Target, a VRR-NUC domain-containing protein from Xenorhabdus: MARTPESKVKEQVDSLLAHVGAYVLTPTTGGFGRSGHADKICCVPDKQGGQGSFLAVEVKAGKNKPTALQCRRLLSALNAGAYAAVVNETNLSVFQTWLDTIHNGTLDGPRYLLPKGITLSVNTKVGR

Starting binder, a 112-residue nanobody: EVQLVESGGGLVQAGGSLRLSCVASGISLEDRGIAWYRQPPGNERDWVATILEDYTNYADSVKGRFTVSRDNAKNTLYLQMNSLEPEDTATYYCWDNGDRIWGQGTLVTVSS

Computed backbone of the complex, before any changes:
Amino acid sequence: MARTPESKVKEQVDSLLAHVGAYVLTPTTGGFGRSGHADKICCVPDKQGGQGSFLAVEVKAGKNKPTALQCRRLLSALNAGAYAAVVNETNLSVFQTWLDTIHNGTLDGPRYLLPKGITLSVNTKVGR
Amino acid sequence: EVQLVESGGGLVQAGGSLRLSCVASGISLEDRGIAWYRQPPGNERDWVATILEDYTNYADSVKGRFTVSRDNAKNTLYLQMNSLEPEDTATYYCWDNGDRIWGQGTLVTVSS
């Protein structure tokens, strides 16, 4: 059973993905060749029987932010035409609604979803 | 305090062009997800365009005619609108996803 705050959010995300019938892969390997993969790689079915939608989901707890590498992977998915989300405790209900619009084919908005106060920063400073 | 202030709206004839500006204060736009929305008279707000880092995307109705861009030195987001049509008539808003803040809007009227 999940005991950490992040594990609790992951369980809630899994429940929401299951509700829309998403096919979900949870990558378990430690980043061989490509680190920073999203926690969930999904295909969200179209409710009307059309083509499913690729969705990458990064789960965080509290004020934790995606790493620069995780941000680059999410941006790469977006630039390939996918959907991308960062989900924590504060945006689970918005994620549910947003996910429903993808499933229904009615999304009128960006193909990404972020919690309040979270940005996707890919700039990695090299300190001196 | 985060503020977004749109400007550049006005009356333009169909086929014309306008450039809207959205000046931000209290935040840096550089790595923010910022979007343009518009609200036609008597209708709901519709998404127009998004910029996030190197990612841009557009509603189908404006694709090829509108271009979103950012000037980080001026902390300003732009929407270049070309080949304007009467159905583009709306109040245009910028939206900061990070702080969930709307600007106050700038009115664009496209006449036949």
């Amino acid at each position: 059973m999940a005991r950490t705050p992040e594990s609790k959010v992951k369980e809630q995300v899994d429940s929401l993905l299951a509700h829309v019938g998403a096919y979900v892969l949870t990558p378990t390997t430690g980043g061989f060749g490509r680190s920073g993969h999203a926690d969930k790689i999904c295909c969200v079915p179209d409710k009307q029987g059309g083509q499913g939608s690729f969705l990458a989901v990064e789960v965080k707890a509290g004020k934790n932010k995606p790493t620069a590498l995780q941000c680059r992977r999410l941006l790469s998915a977006l630039n390939a035409g996918a959907y991308a989300a960062v989900v924590n405790e504060t945006n689970l209900s918005v994620f549910q609604t947003w996910l429903d619009t993808i499933h229904n084919g009615t999304l009128d908005g960006p193909r990404y979803l972020l919690p309040k106060g979270i940005t996707l920063s890919v700039n990695t400073k090299v300190g001196r | 305090e985060v503020q977004l202030v749109e400007s550049g709206g006005g009356l333009v004839q169909a086929g014309g062009s306008l450039r809207l500006s959205c000046v931000a204060s209290g935040i840096s736009l550089e790595d923010r997800g910022i979007a343009w929305y518009r609200q036609p008279p008597g209708n709901e707000r519709d998404w127009v365009a998004t910029i996030l880092e190197d990612y841009t995307n557009y509603a189908d109705s404006v694709k090829g005619r509108f271009t979103v861009s950012r000037d980080n030195a001026k902390n300003t987001l732009y929407l270049q609108m070309n080949s304007l049509e009467p159905e583009d008539t709306a109040t245009y808003y910028c939206w900061d996803n990070g702080d969930r803040i709307w600007g106050q809007g700038t009115l664009v009227t496209v006449s036949s």

The site comprised a long target loop, Asp108 to Val122, and a nearby helical patch bearing Leu75, Leu78 and Asn79. The nanobody's CDR2 covered this patch and target Tyr112, CDR1 and CDR3 met the later part of the loop, and framework Trp47 lay against its beginning. Residues are numbered sequentially along each chain, without an antibody scheme. Every structure and binding outcome described here was computed, not measured.

## Step 1: Arg32Leu/Asp54Glu

Predicted affinity fell with Arg32Leu/Asp54Glu. Binder Arg32 had rested against target Thr119, which leucine only grazed, while Glu54 preserved the hydrogen bond to target Asn79. Poorer packing by the shorter leucine was a plausible cause, although the mutations were not separated.

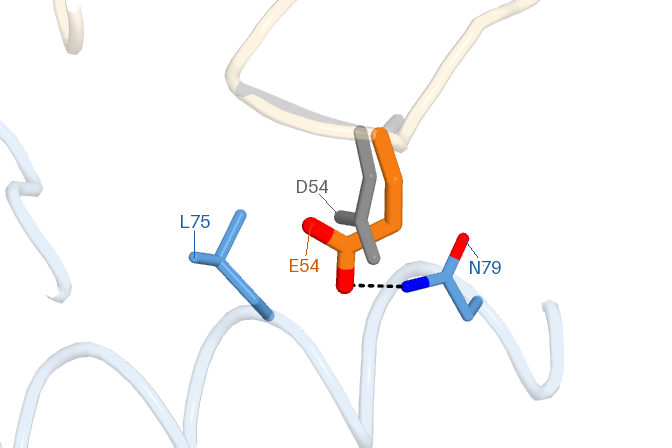
Asp54Glu near target Leu75 and Asn79, with the old side chain in gray, the new one in orange and target residues in blue. These views use one predicted model apiece and draw its polar contacts as dashes; the description keeps to bonds found in a majority of the models.

## Step 2: Ile34Gly/Gly98Asp

Ile34Gly/Gly98Asp, also made in the starting sequence, was disfavored by the calculation. Binder position 98 lost its main-chain hydrogen bond with target Gly117, and Arg100 its bond to the target Leu114 backbone, although Asp31 gained one to target Thr119. Position 34 hardly met the target, but removing its side chain may have loosened the nanobody fold.

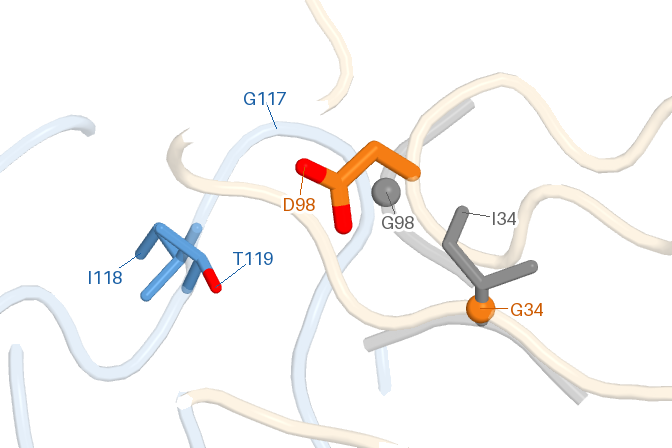
Ile34Gly/Gly98Asp with target Gly117, Ile118 and Thr119.

## Step 3: Glu53Leu

Glu53Leu gave a predicted gain, and the variant became the parent sequence, the best so far and the basis for further mutations. Glutamate had lain against target Leu75 and Val122, whereas leucine contacted Leu75 and Leu120. Binder Asp31 also gained a main-chain hydrogen bond with target Leu120. This nonpolar surface probably suited a hydrocarbon better than a carboxylate, which is costly to withdraw from water.

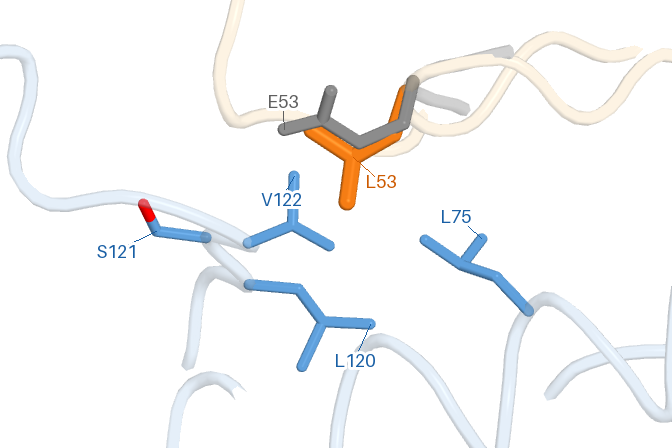
Glu53Leu with target Leu75, Leu120, Ser121 and Val122.

## Step 4: Ile51Lys

Ile51Lys was predicted to destabilize the complex. Either residue made only marginal contact with target Tyr112, so the interface did not explain the result. This isoleucine usually faces into a nanobody's core, where a charge would be poorly accommodated.

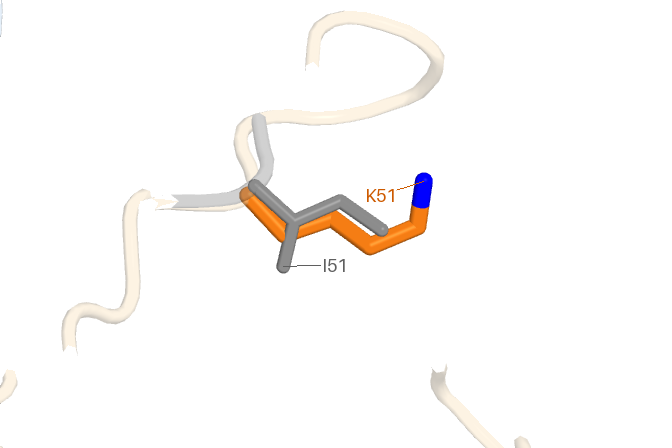
Ile51Lys, with no target residue near enough to be drawn.

## Step 5: Leu52Phe/Asn97Thr

A large predicted loss followed Leu52Phe/Asn97Thr. Phenylalanine kept leucine's contacts with target Leu75 and Leu120 but not Tyr112, and position 97 remained peripheral. The binder shifted, losing the hydrogen bonds from its Asp31 to target Leu120 and its Trp47 to target Asp108. The ring may have been too bulky for the original fit.

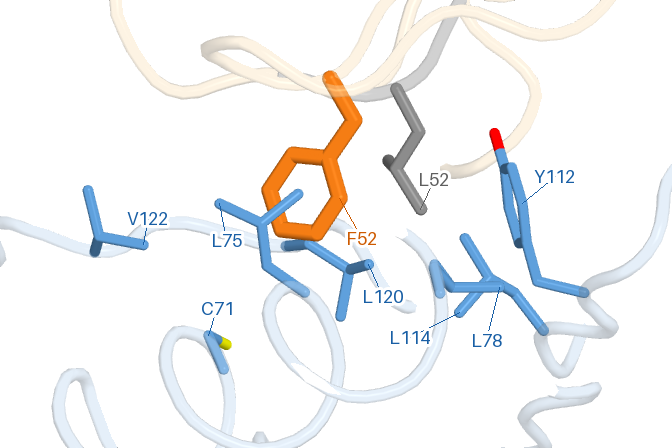
Leu52Phe among target residues including Leu75, Tyr112 and Leu120.

## Step 6: Asp31Tyr/Tyr55Lys

Asp31Tyr/Tyr55Lys was predicted to be severely damaging. In the parent sequence, Asp31 bonded with the target Leu120 backbone and formed a salt bridge with target Lys125, while Tyr55 covered target Leu78, Asn79 and Tyr112. The variant could not be placed reliably, leaving its contacts unknown. Removing the ion pair or bringing a charge to a largely nonpolar patch could each have contributed.

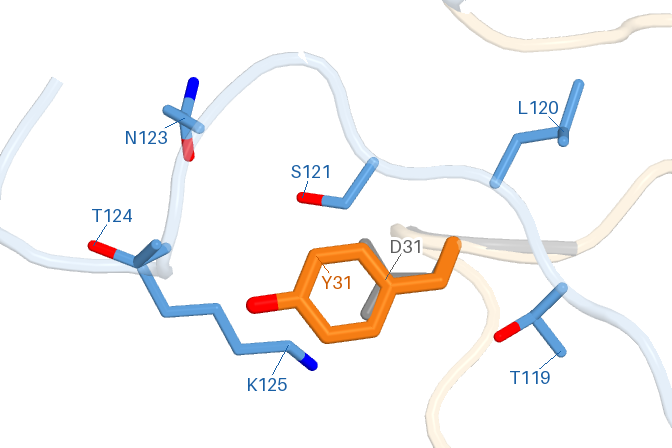
Asp31Tyr, with the variant overlaid on the parent's pose, near target Thr119, Leu120, Ser121 and Lys125.

## Step 7: Tyr55Leu/Asn57Gln

With Tyr55Leu/Asn57Gln, predicted affinity rose, and both mutations entered the parent sequence. Leucine retained tyrosine's contacts with target Leu78, Asn79 and Tyr112. Binder Asn57 had scarcely reached target Arg111, but glutamine lay against it and hydrogen-bonded to its backbone. The reach of an extra methylene offered a likely explanation, though it was not tested alone.

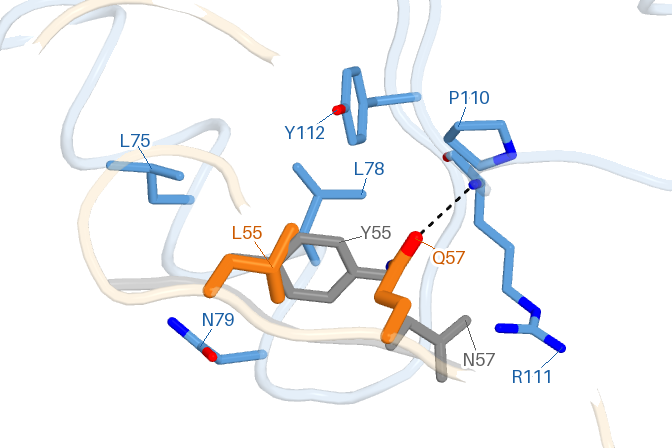
Tyr55Leu/Asn57Gln with target Leu78, Asn79, Arg111 and Tyr112.

## Step 8: Asp31His/Leu55Tyr

The calculation favored Asp31His/Leu55Tyr, and the pair was carried forward. Histidine kept the contact with target Thr119 and the main-chain pairing with Leu120, and added a hydrogen bond to that residue's backbone. The restored tyrosine met the same partners as leucine, while binder Gln57 gained contact with target Pro110 and a bond to the Gly109 backbone. Either mutation could have supplied the benefit.

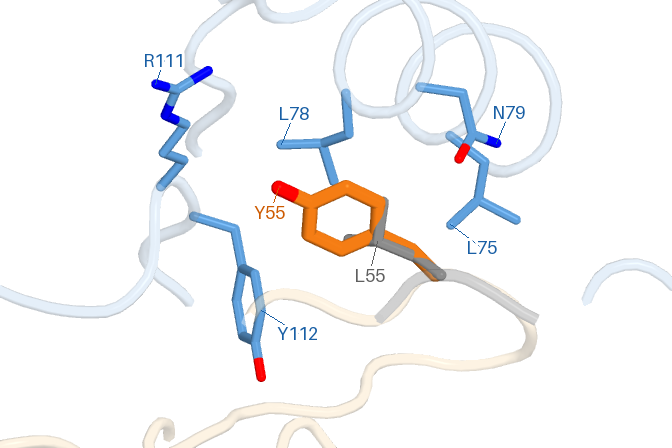
Leu55Tyr with target Leu75, Leu78, Asn79, Arg111 and Tyr112.

## Step 9: Asp99Asn

Asp99Asn lowered predicted affinity. Aspartate had hydrogen-bonded to the backbone of target Gly117, whereas asparagine merely brushed target Lys116. A carboxylate is a stronger acceptor than an amide, which may explain the difference. New contact between binder Arg100 and target Lys116 did not compensate.

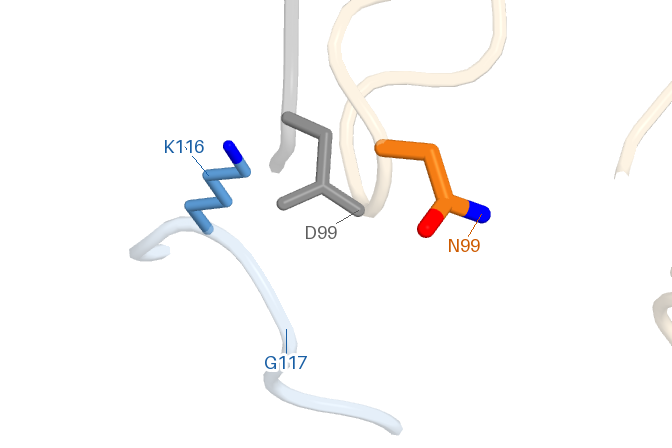
Asp99Asn beside target Lys116 and Gly117.

## Step 10: Gly98Trp

Gly98Trp produced a predicted loss. Glycine made only glancing contacts in this parent sequence, while tryptophan lay against target Gly117 and Thr119 and formed a main-chain bond with Gly117. Binder Trp47, however, lost contact with target Asp108. The mostly richer contacts did not explain the outcome; CDR3 may have needed glycine's conformational freedom.

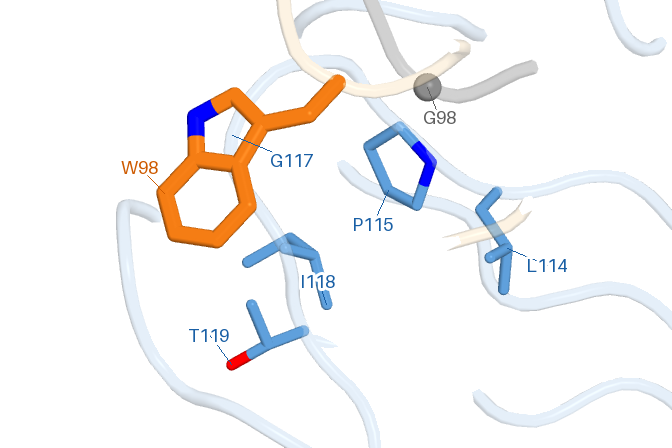
Gly98Trp with target Leu114, Pro115, Gly117, Ile118 and Thr119.

## Step 11: Gly33Ile/Ile34Ala

Predicted affinity fell sharply with Gly33Ile/Ile34Ala. Isoleucine 33 engaged target Tyr112 and Leu120 where glycine had made little contact, and position 34 lost its faint contact with Tyr112. The binder moved, and its His31 lost both the packing against target Thr119 and the bonds to Leu120. The added bulk may have wedged CDR1 away from the loop.

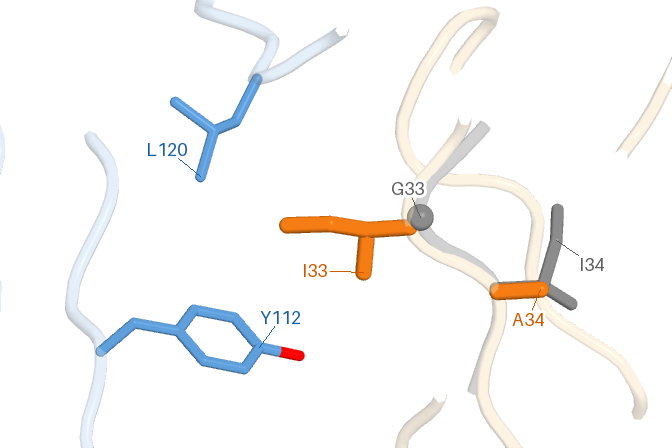
Gly33Ile/Ile34Ala near target Tyr112 and Leu120, with the parent binder overlaid on the variant's pose.

## Step 12: Arg32Tyr/Arg100Asp

The calculation disfavored Arg32Tyr/Arg100Asp. Tyrosine sat more closely against target Thr119 than Arg32 had, but Asp100 lost arginine's contact with target Val94 and found no lasting partner. Aspartate presumably lacked the reach, although removing both positive charges could also have mattered.

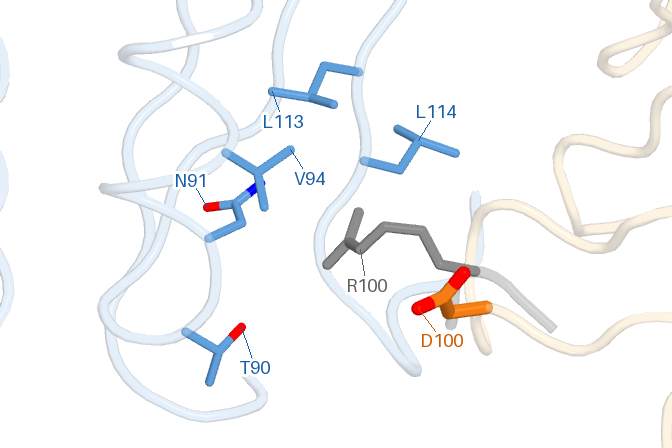
Arg100Asp with target Thr90, Asn91, Val94, Leu113 and Leu114.

## Step 13: His31Asp/Asn97Gln

His31Asp/Asn97Gln was predicted to be damaging. Aspartate kept the main-chain pairing with target Leu120 but lost histidine's additional bond and its contact with target Thr119. Binder Asn97 had by now bonded to the backbones of target Tyr112 and Leu114; glutamine touched both but bonded only to Leu114. Either missing bond could have contributed.

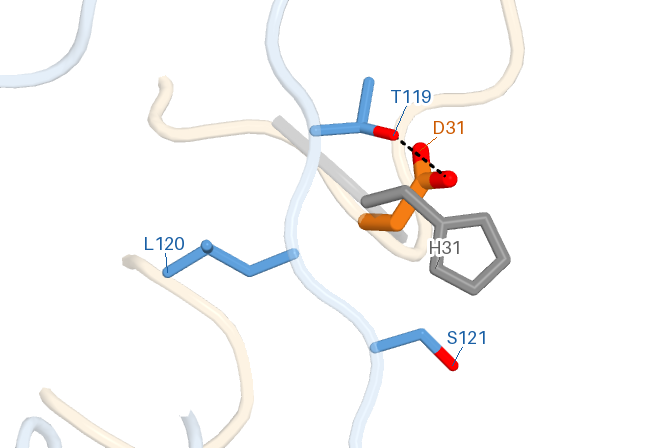
His31Asp beside target Thr119, Leu120 and Ser121.

## Step 14: Ala35Leu/Thr50Ser

Ala35Leu/Thr50Ser brought a predicted loss. Leucine reached target Pro110, which alanine had only skimmed. Serine stayed against target Tyr112 but lost threonine's hydrogen bond to it and the contact with Pro110. Threonine's methyl group may have both filled space and oriented the hydroxyl, though crowding by leucine was not excluded.

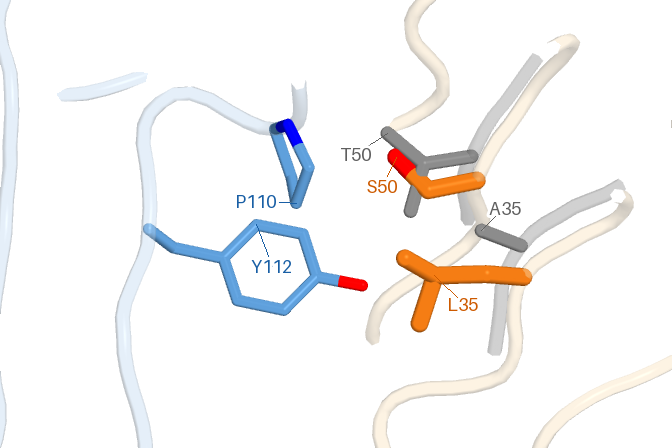
Ala35Leu/Thr50Ser with target Pro110 and Tyr112.

## Step 15: Thr50Trp/Leu52Val

Thr50Trp/Leu52Val was predicted to destabilize the complex greatly. Tryptophan still contacted target Pro110 and Tyr112 but lacked threonine's hydrogen bond, and the shorter valine no longer reached target Leu120. Binder Tyr55 and Gln57 also parted from target Tyr112 and Pro110, respectively, suggesting that the altered sizes disturbed the fit across CDR2.

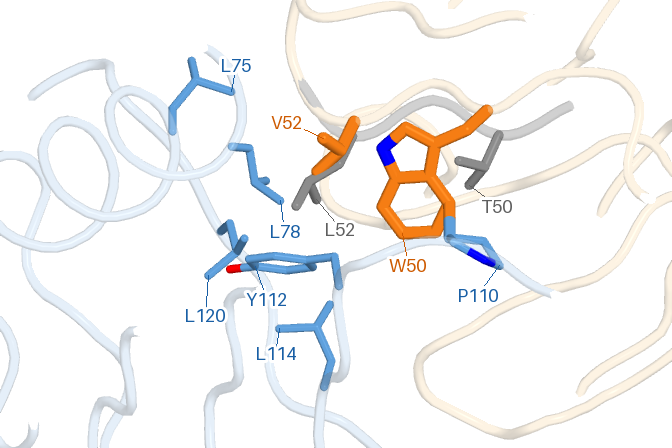
Thr50Trp/Leu52Val among target residues including Pro110, Tyr112 and Leu120.

## Step 16: Arg32Thr/Gly98Asp

Predicted affinity declined with Arg32Thr/Gly98Asp. Threonine lost arginine's light contacts with the target loop. Aspartate, unlike the parent's glycine, formed a main-chain bond with target Gly117 and lay against Thr119, but binder His31 lost its hold on target Thr119 and Leu120. CDR3 may thus have gained contact at the expense of CDR1.

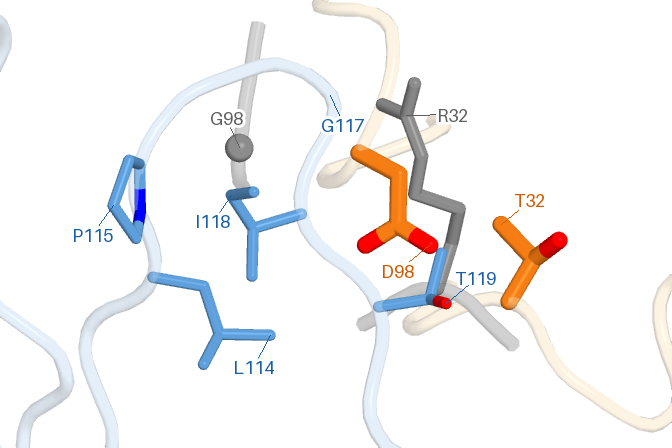
Arg32Thr/Gly98Asp with target Leu114, Pro115, Gly117, Ile118 and Thr119.

## Step 17: His31Trp

His31Trp was strongly disfavored by the calculation. The main-chain pairing with target Leu120 survived, but histidine's additional bond disappeared, and the side chain rested on target Ser121 instead of Thr119. Binder Thr50 also lost its hydrogen bond to target Tyr112. The larger indole apparently could not reproduce histidine's geometry.

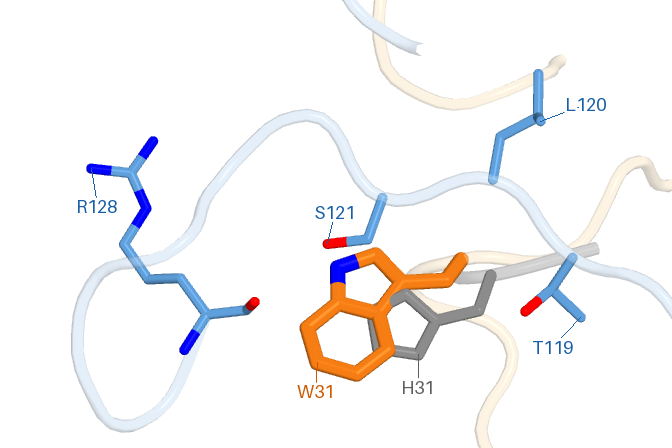
His31Trp with target Thr119, Leu120, Ser121 and Arg128.

## Final design and target preferences

The best design was that of step 8. It differed from the start by Asp31His/Glu53Leu/Asn57Gln and showed a large predicted gain over it, with a confidently modelled interface.

Final sequence: EVQLVESGGGLVQAGGSLRLSCVASGISLEHRGIAWYRQPPGNERDWVATILLDYTQYADSVKGRFTVSRDNAKNTLYLQMNSLEPEDTATYYCWDNGDRIWGQGTLVTVSS

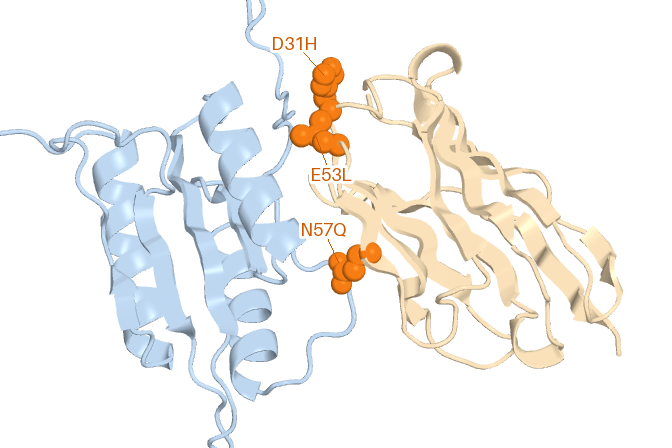
The whole final complex, with the target in pale blue, the binder in pale orange and side chains that differ from the start as orange spheres.

The predictions favored a closely fitted nonpolar center. Binder Leu52 and Leu53 together covered target Leu75, Tyr112 and Leu120, and leucine in place of glutamate at 53 was the only gain traced to a single mutation. Tyrosine or leucine at binder position 55 covered target Leu78, Asn79 and Tyr112, while binder Thr50 and the unvaried Trp47 lay against target Pro110.

Around this center, the favored design used polar side chains to bond with the target's loop backbone: binder His31 to Leu120, Gln57 to Gly109 and Arg111, Asn97 to Tyr112 and Leu114, and Asp99 to Gly117. The long binder Arg100 reached target Val94.

The calculations disfavored tryptophan at binder position 31, lysine at 51, asparagine at 99 and every tested replacement of Gly98. Paired mutations also argued, less directly, against bulk at 33 or 50, resizing Leu52, and a charge at 55. Added contacts alone did not ensure a predicted gain, particularly when existing hydrogen bonds to the target loop were lost.